Student: How can an antibody grip a patch of this Gnk2-homologous domain-containing protein, from a flowering plant, where greasy strand residues sit beside polar loops and exposed backbone?

The target: MMVVKTPLTLVLILALSSELAKGIPNTNLTQVLCNGAQYFKDDPFAISLAYVLAELVSTTPSRQGYDYHNISPYPNAFAYGHAACNNNTTTTSLTKQDCKTCLDSAKDNLLTSCDAQIGGRVLLVDCTMRYEQYPFDD

The starting Fv: VH: QVQLKQSGPGLVQPSQSLSITCTVSGFSLTDYDVHWVRQSPGKGLEWLGVIYSRDKIIYNTPFTSRLSINKDNSKSQVFFKMNSLQSNDTAIYYCARKTGGEYNAIEYWGQGTLVTVSA VL: DILLTQSPVILSVSPGERVSFSCRASQSGFNDLHWYQQRTNGSPRLLIKYVSYLASGIPSRFSGSGSGTDFTLSINSVESEDIADYYCQQENNNQYTFGAGTKLELK

Folding the sequences together gives this model.
């Protein structure tokens, strides 16, 4: 965005754009559910979880329907993930970048809210993300 | 065998502080979080807060300014302190632990500590 | 915050009857709805977790169902030991909410 050296009128338009664009993607957290047990310091699960969450953010926006399930590749501790972005064709659809932006926020909310926990789910207005130590249906 | 044992009942004068010790056995405080819940005639069951196994603390929003939860892992003890008690704080106070793992819900409860705040 | 509304306030039944307890959430969530039993002078006892999964040691006469905002606890044949208060509970946004309870009594 090339806005730092523009006239006042353009700065105001970008400020209004930023406020109007707050609705897209809407990353307001509506629900979080954390599994209350924590994995131990240096648990190999931590590496598997990082892989799963990073791949959910990077890959889900390129999947048909903005919906992706994954499993970490490390056999000594499996992490299972699922992410989805709002794909309602009768309302404003998210772009691939919007979906990535929402899922970045979802990952940050997960890691903040469910700190070092063995599972977690977040529901943002425009996307959702979940991880567990076991396979799951949702 | 998972157990949570609480210090006994208390009579508290208005505006004073409440302290309860929850002593746990059958699990380590480095592995599990401990929750606090109270039960009163006026508000029923009311969640107060949690101390995580890694020491992070979350309080129910209305209690943030007057509630303090701490623990000593080596003694297997969790300490609950609430300040500025009033008569509507009369309740049974519980410490509790979740199941852990899959289908994780609050499962193990202490025996409860009756706290009476005189009028 | 999710509000949980339980109905009715009191259930009166004869032994052996089927009984159902209702819990309604003010909004949909993750179906993380749990049921507790509390006998006089006892601590809450976990009965059902995540809508329909029996907790350890709970008799099979207890069952749970529902989704979204409407949830039901059922006892298919009430026994005298089932006289208690029953509560639903849900988590949202690191906050825990309980319903006001339903009292089960025998006629």

Tutor: It needs both nonpolar packing and well-placed hydrogen bonds. All structures and binding effects here are model predictions, with no experiment behind them. Numbering is sequential along each chain; H: and L: mark the antibody's heavy and light chains, and unprefixed residues are the target's.

Student: What do H:G101H and L:E91Y do to the starting design?

Tutor: Predicted affinity falls sharply. H:G101, in CDR-H3, hydrogen-bonded to N35 through its backbone, and L:E91 lay against L33. Two new rings may crowd these spots, but the variant cannot be placed reliably, so its contacts are unknown.

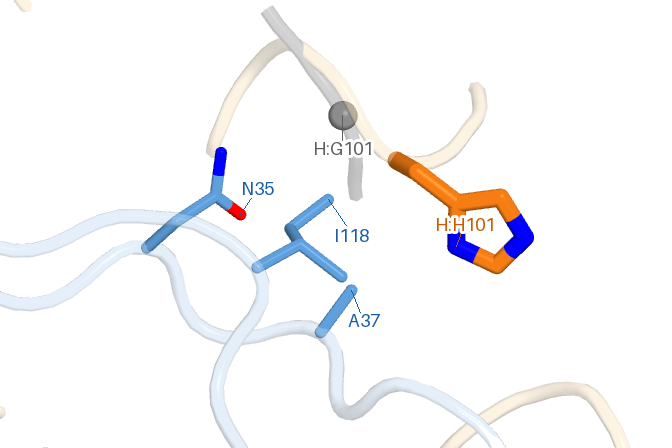
H:G101H near N35, A37 and I118, with the old side chain gray, the new one orange and target residues blue. Only one of the repeated predictions is pictured each time, with dashes for its possible hydrogen bonds; some don't hold up in repeat predictions, and the text doesn't count them.

Student: And H:S53R with H:K98S?

Tutor: They are expected to hurt badly. H:S53, in CDR-H2, hydrogen-bonded to Q38, and H:K98 rested on G36. No dependable pose emerges, though arginine may be too long for serine's place, and serine too short for lysine's.

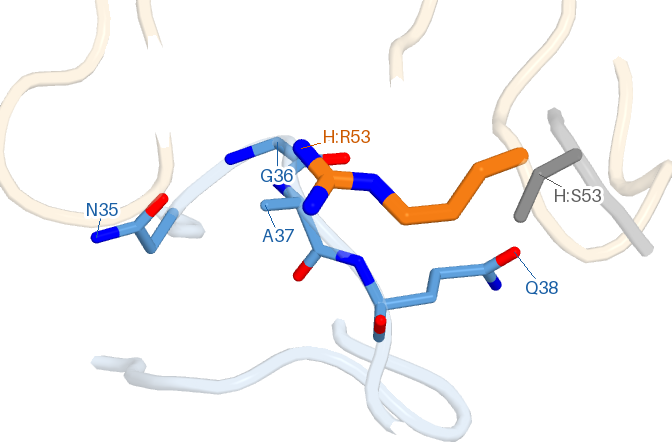
H:S53R overlaid on the earlier pose, near N35, G36, A37 and Q38.

Student: What about H:G100N, H:N104L, L:G29Y and L:N94L?

Tutor: Predicted binding is much weaker, with no settled pose. Leucine cannot reproduce the side-chain hydrogen bonding of H:N104, which engaged N35. The other three positions had little or no contact, and the blame cannot be assigned.

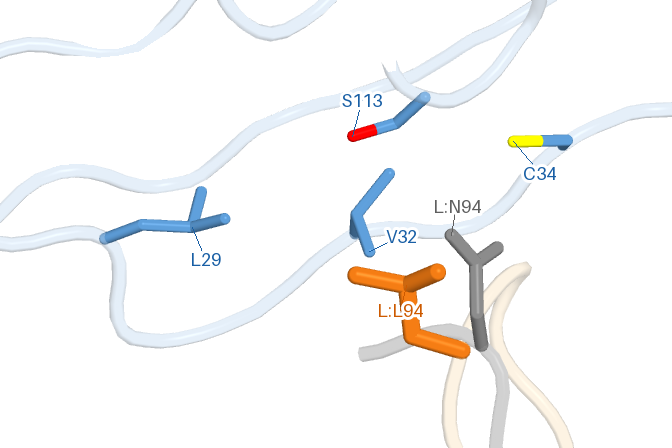
L:N94L overlaid on the earlier pose, near V32, C34 and S113.

Student: Suppose we combine H:G100Y, H:G101D, H:E102Y and L:D32E?

Tutor: The modelled interface deteriorates severely, leaving the placement uncertain. H:E102 lay against Y134 and L:D32 against L33. Replacing two adjacent glycines might restrict the CDR-H3 conformation that reaches N35.

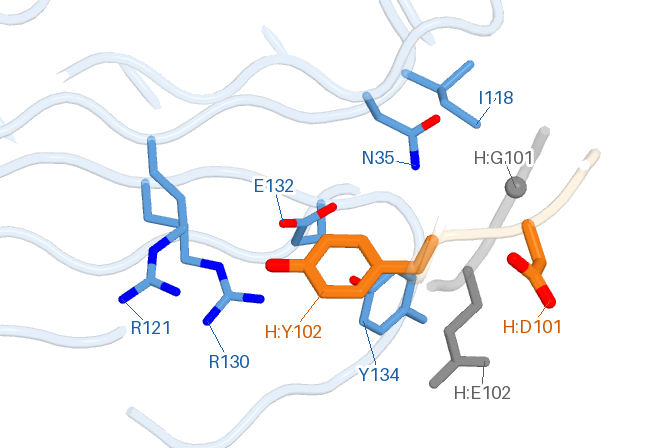
H:E102Y and H:G101D overlaid on the earlier pose, near N35, I118 and Y134.

Student: How do L:G29R, L:D32S, L:Y50L and L:N94G fare?

Tutor: They are predicted to be strongly deleterious. L:D32 and L:Y50 both leaned on L33, and smaller replacements could leave that leucine less covered. Without a trustworthy pose, this remains an inference.

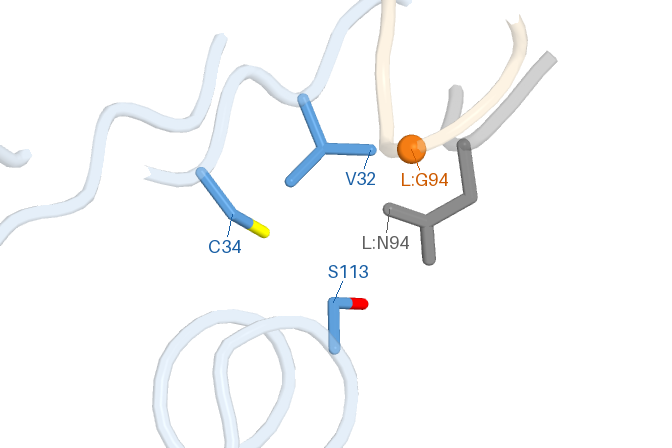
L:N94G overlaid on the earlier pose, near V32, C34 and S113.

Student: What happens with H:D33G and H:R54F?

Tutor: Predicted affinity falls steeply, and no reliable pose is found. H:D33 only grazed the target, but H:R54 contacted Q38 and A116 and hydrogen-bonded to Q38 and the Y39 backbone. Phenylalanine has no side-chain donor, which may matter beside this polar loop.

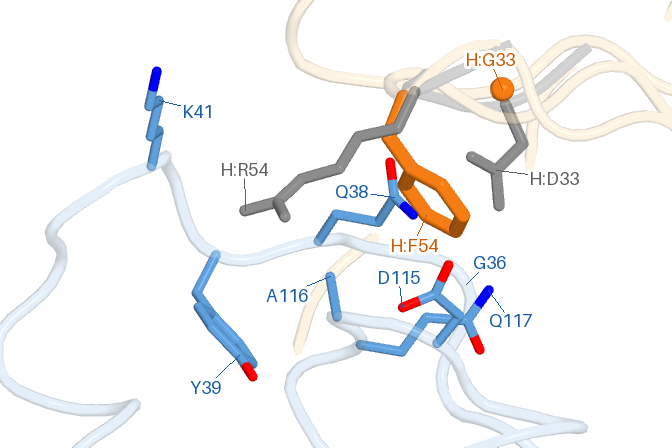
H:R54F and H:D33G overlaid on the earlier pose, near Q38, Y39 and A116.

Student: And H:D31N, H:G101Y, L:D32V and L:N94R?

Tutor: Together they are expected to hurt greatly. H:D31 and L:N94 were peripheral, whereas the other two mutations disturb contacts with N35 and L33. The new arrangement is unresolved, so no single cause stands out.

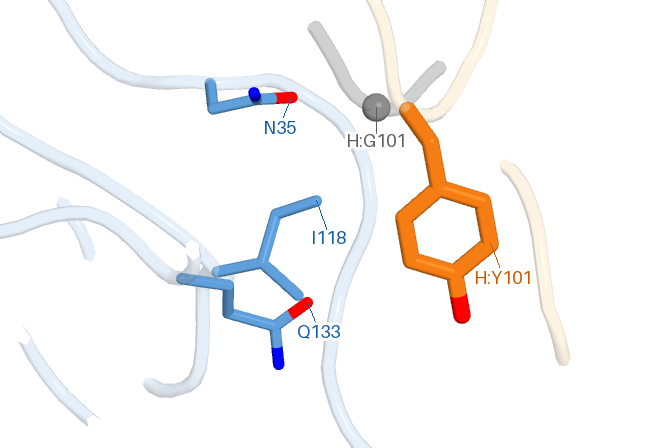
H:G101Y overlaid on the earlier pose, near N35, I118 and Q133.

Student: What of H:G101A plus L:N93Y?

Tutor: Predicted binding is far weaker, again without a firm pose. L:N93, in CDR-L3, paired backbone to backbone with V32, and a bulky ring might disrupt that. Alternatively, even a methyl may be too much at H:G101, though that position never changes alone.

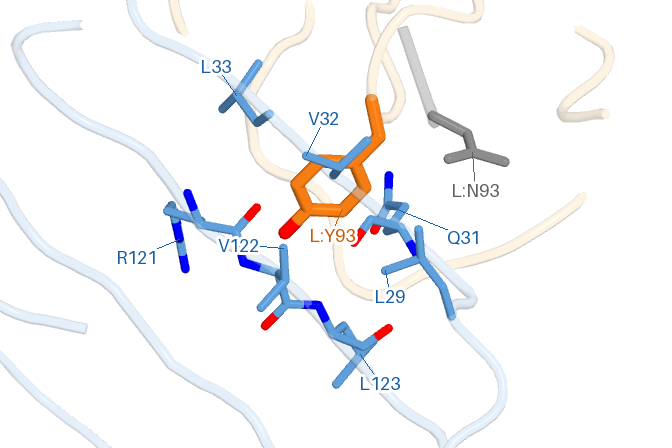
L:N93Y overlaid on the earlier pose, near Q31, V32 and L33.

Student: How about H:Y52D, L:F30G, L:Y50F and L:E91G?

Tutor: The modelled interface deteriorates drastically, and the antibody's position becomes uncertain. L:F30, in CDR-L1, covered Q31, V32, L33, R121, V122 and L123. Glycine removes that broad packing, a plausible cause, although two other contacts with L33 also change.

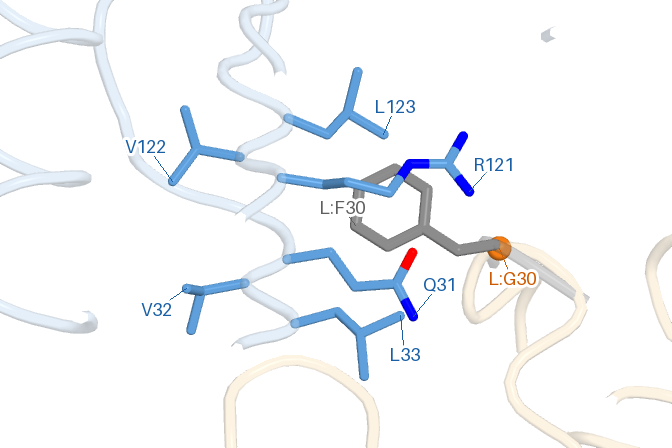
L:F30G overlaid on the earlier pose, near Q31, V32, L33 and R121 to L123.

Student: What follows from L:S28D and L:N94Y?

Tutor: Predicted affinity falls a long way, with no convincing pose. L:S28 merely brushed Q31, and L:N94 brushed C34 and S113. Such faint contacts do not explain the loss.

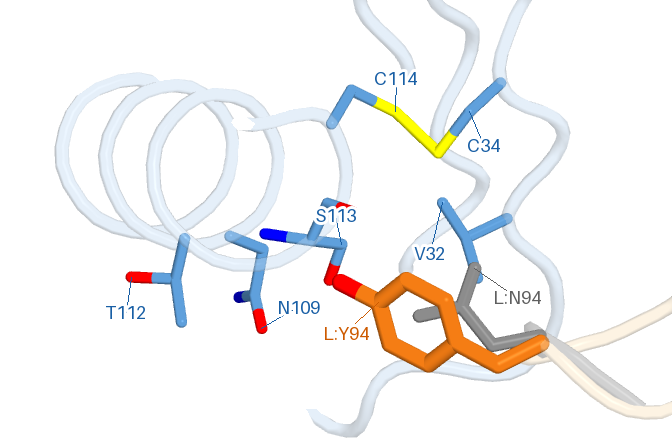
L:N94Y overlaid on the earlier pose, near V32, C34 and S113.

Student: And H:D33E with L:E91D?

Tutor: Predicted affinity rises, making this the running best. Both mutations keep their charge while changing length by one methylene. H:E33 grazes A37 instead of G36, Q38 and Q117, and L:D91 eases away from L33. Elsewhere, H:K56 now hydrogen-bonds to the backbone of S113, where it had used T112. A subtle reseating may explain the gain, but neither mutation can claim it alone.

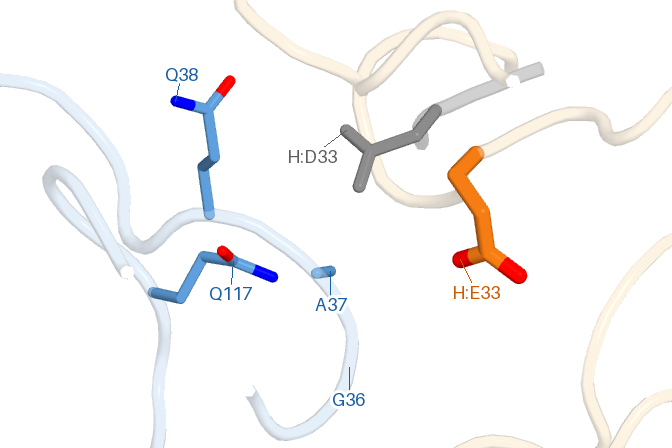
H:D33E near G36, A37, Q38 and Q117.

Student: On that background, what do H:K56F, H:E102F, L:N92R and L:N93F do?

Tutor: They are predicted to be highly deleterious, and the pose is unreliable. Phenylalanines cannot supply the side-chain hydrogen bonds that H:K56 and L:N93 offered the backbones of S113 and V32. Exposed backbone probably needs polar partners here.

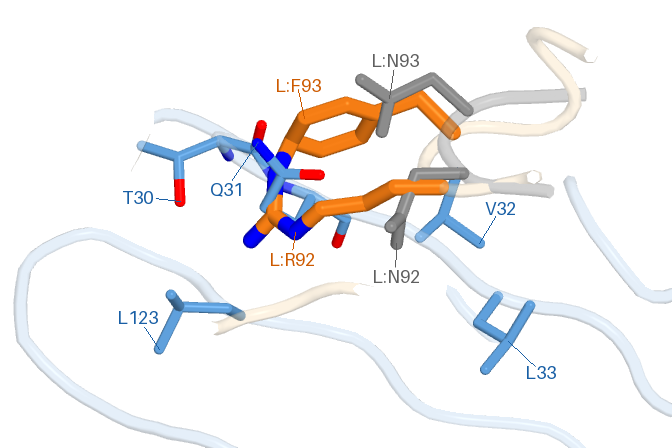
L:N93F and L:N92R overlaid on the earlier pose, near Q31, V32 and L33.

Student: What about H:R54F, H:E102T, L:S28F and L:D32G?

Tutor: Predicted binding is much weaker than for the running best. Contacts with Y39, Y134 and L33 are at risk, as is the backbone hydrogen bond L:S28 now makes to Q31. With no credible pose, I cannot say which matters most.

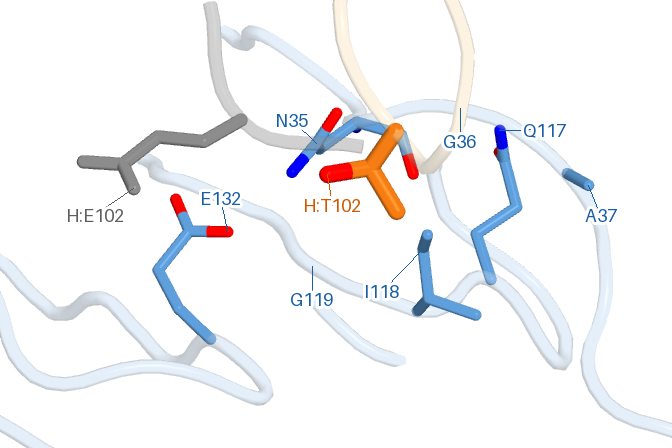
H:E102T overlaid on the earlier pose, near N35, I118 and E132.

Student: And H:N104S with L:F30G?

Tutor: The pair is expected to hurt severely, and no clear placement remains. In the running best, H:N104 only skims N35 and G36, so losing the L:F30 ring from the two strands is the likelier cause.

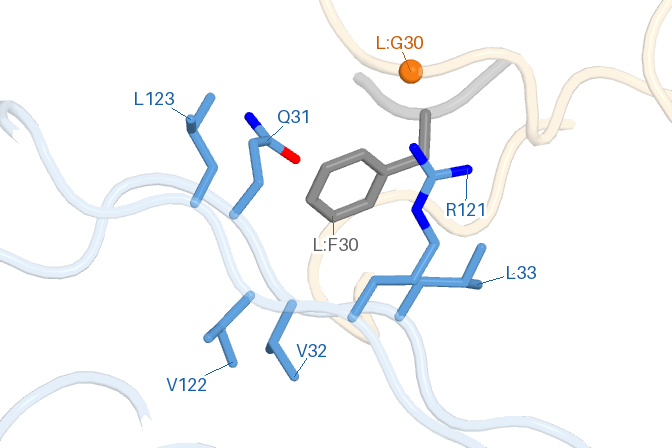
L:F30G overlaid on the earlier pose, near V32, L33, V122 and L123.

Student: How do H:Y52E, H:R54D, L:F30Y and L:N94Q compare?

Tutor: The modelled interface deteriorates greatly, with the pose in doubt. Acids replace H:Y52, which lay against Q38 and Q117, and the hydrogen-bond donor H:R54, perhaps unfavorably near D115. Tyrosine also adds a hydroxyl to the ring covering the strands.

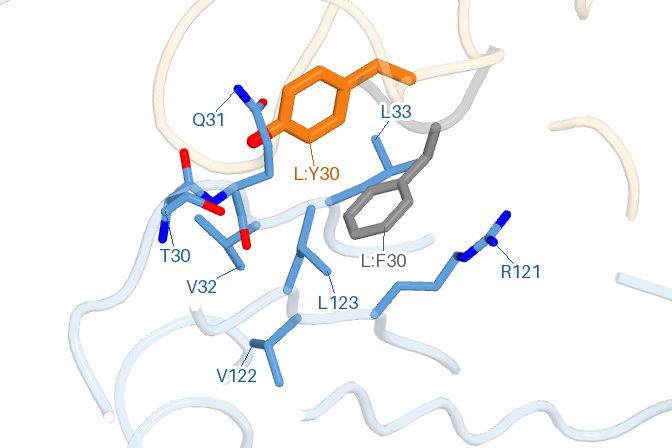
L:F30Y overlaid on the earlier pose, near Q31, V32, L33 and R121 to L123.

Student: What about H:G100R, H:E102R, H:N104M and L:N94Q?

Tutor: Predicted affinity rises substantially, giving a new running best. H:R102 keeps the Y134 contact and adds a hydrogen bond to the P135 backbone, which arginine can donate and glutamate cannot. H:M104 lies against N35, while H:R100 brushes G36 and A37. L:Q94 trades a hydrogen bond to the S113 backbone for packing against C34 and S113. Elsewhere, H:R54 gains F40 and K41, and H:K56 bonds to Q117.

Long, flexible side chains seem to extend the interface, but the credit is shared. L:N94Q also appeared in the previous variant, so its company evidently matters.

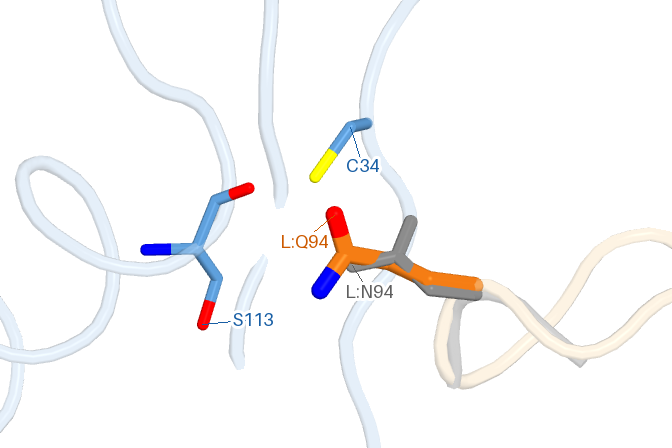
L:N94Q beside C34 and S113.

Student: Which design comes out best overall?

Tutor: That one, carrying H:D33E, H:G100R, H:E102R, H:N104M, L:E91D and L:N94Q. Its predicted binding is far stronger than the starting design's, although the modelled interface is only moderately certain.

Its sequence: VH: QVQLKQSGPGLVQPSQSLSITCTVSGFSLTDYEVHWVRQSPGKGLEWLGVIYSRDKIIYNTPFTSRLSINKDNSKSQVFFKMNSLQSNDTAIYYCARKTRGRYMAIEYWGQGTLVTVSA VL: DILLTQSPVILSVSPGERVSFSCRASQSGFNDLHWYQQRTNGSPRLLIKYVSYLASGIPSRFSGSGSGTDFTLSINSVESEDIADYYCQQDNNQQYTFGAGTKLELK

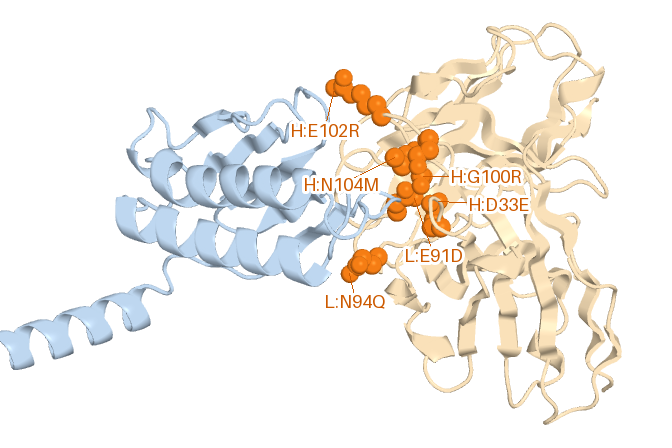
The whole final complex, with the target pale blue, the binder pale orange and the changed side chains as orange spheres.

Student: So what does this target want from a binder?

Tutor: The predictions favor phenylalanine at L:30, covering the strands around L33 and L123, with L:D32 alongside and L:N93 bonding to the V32 backbone. For the loops they favor long, positively charged donors: H:R54 at Q38 and Y39, H:K56 at S113 and Q117, and H:R102 at P135. H:Y52 packs against Q38, flexible H:M104 against N35, and L:Q94 against C34 and S113. The acids at H:33 and L:91 accept a paired change in length.

They argue against removing the L:F30 ring, replacing H:G101, or putting aromatics where H:R54, H:K56 and L:N93 bond to target backbone. Because every variant combines mutations, each of these preferences is an inference.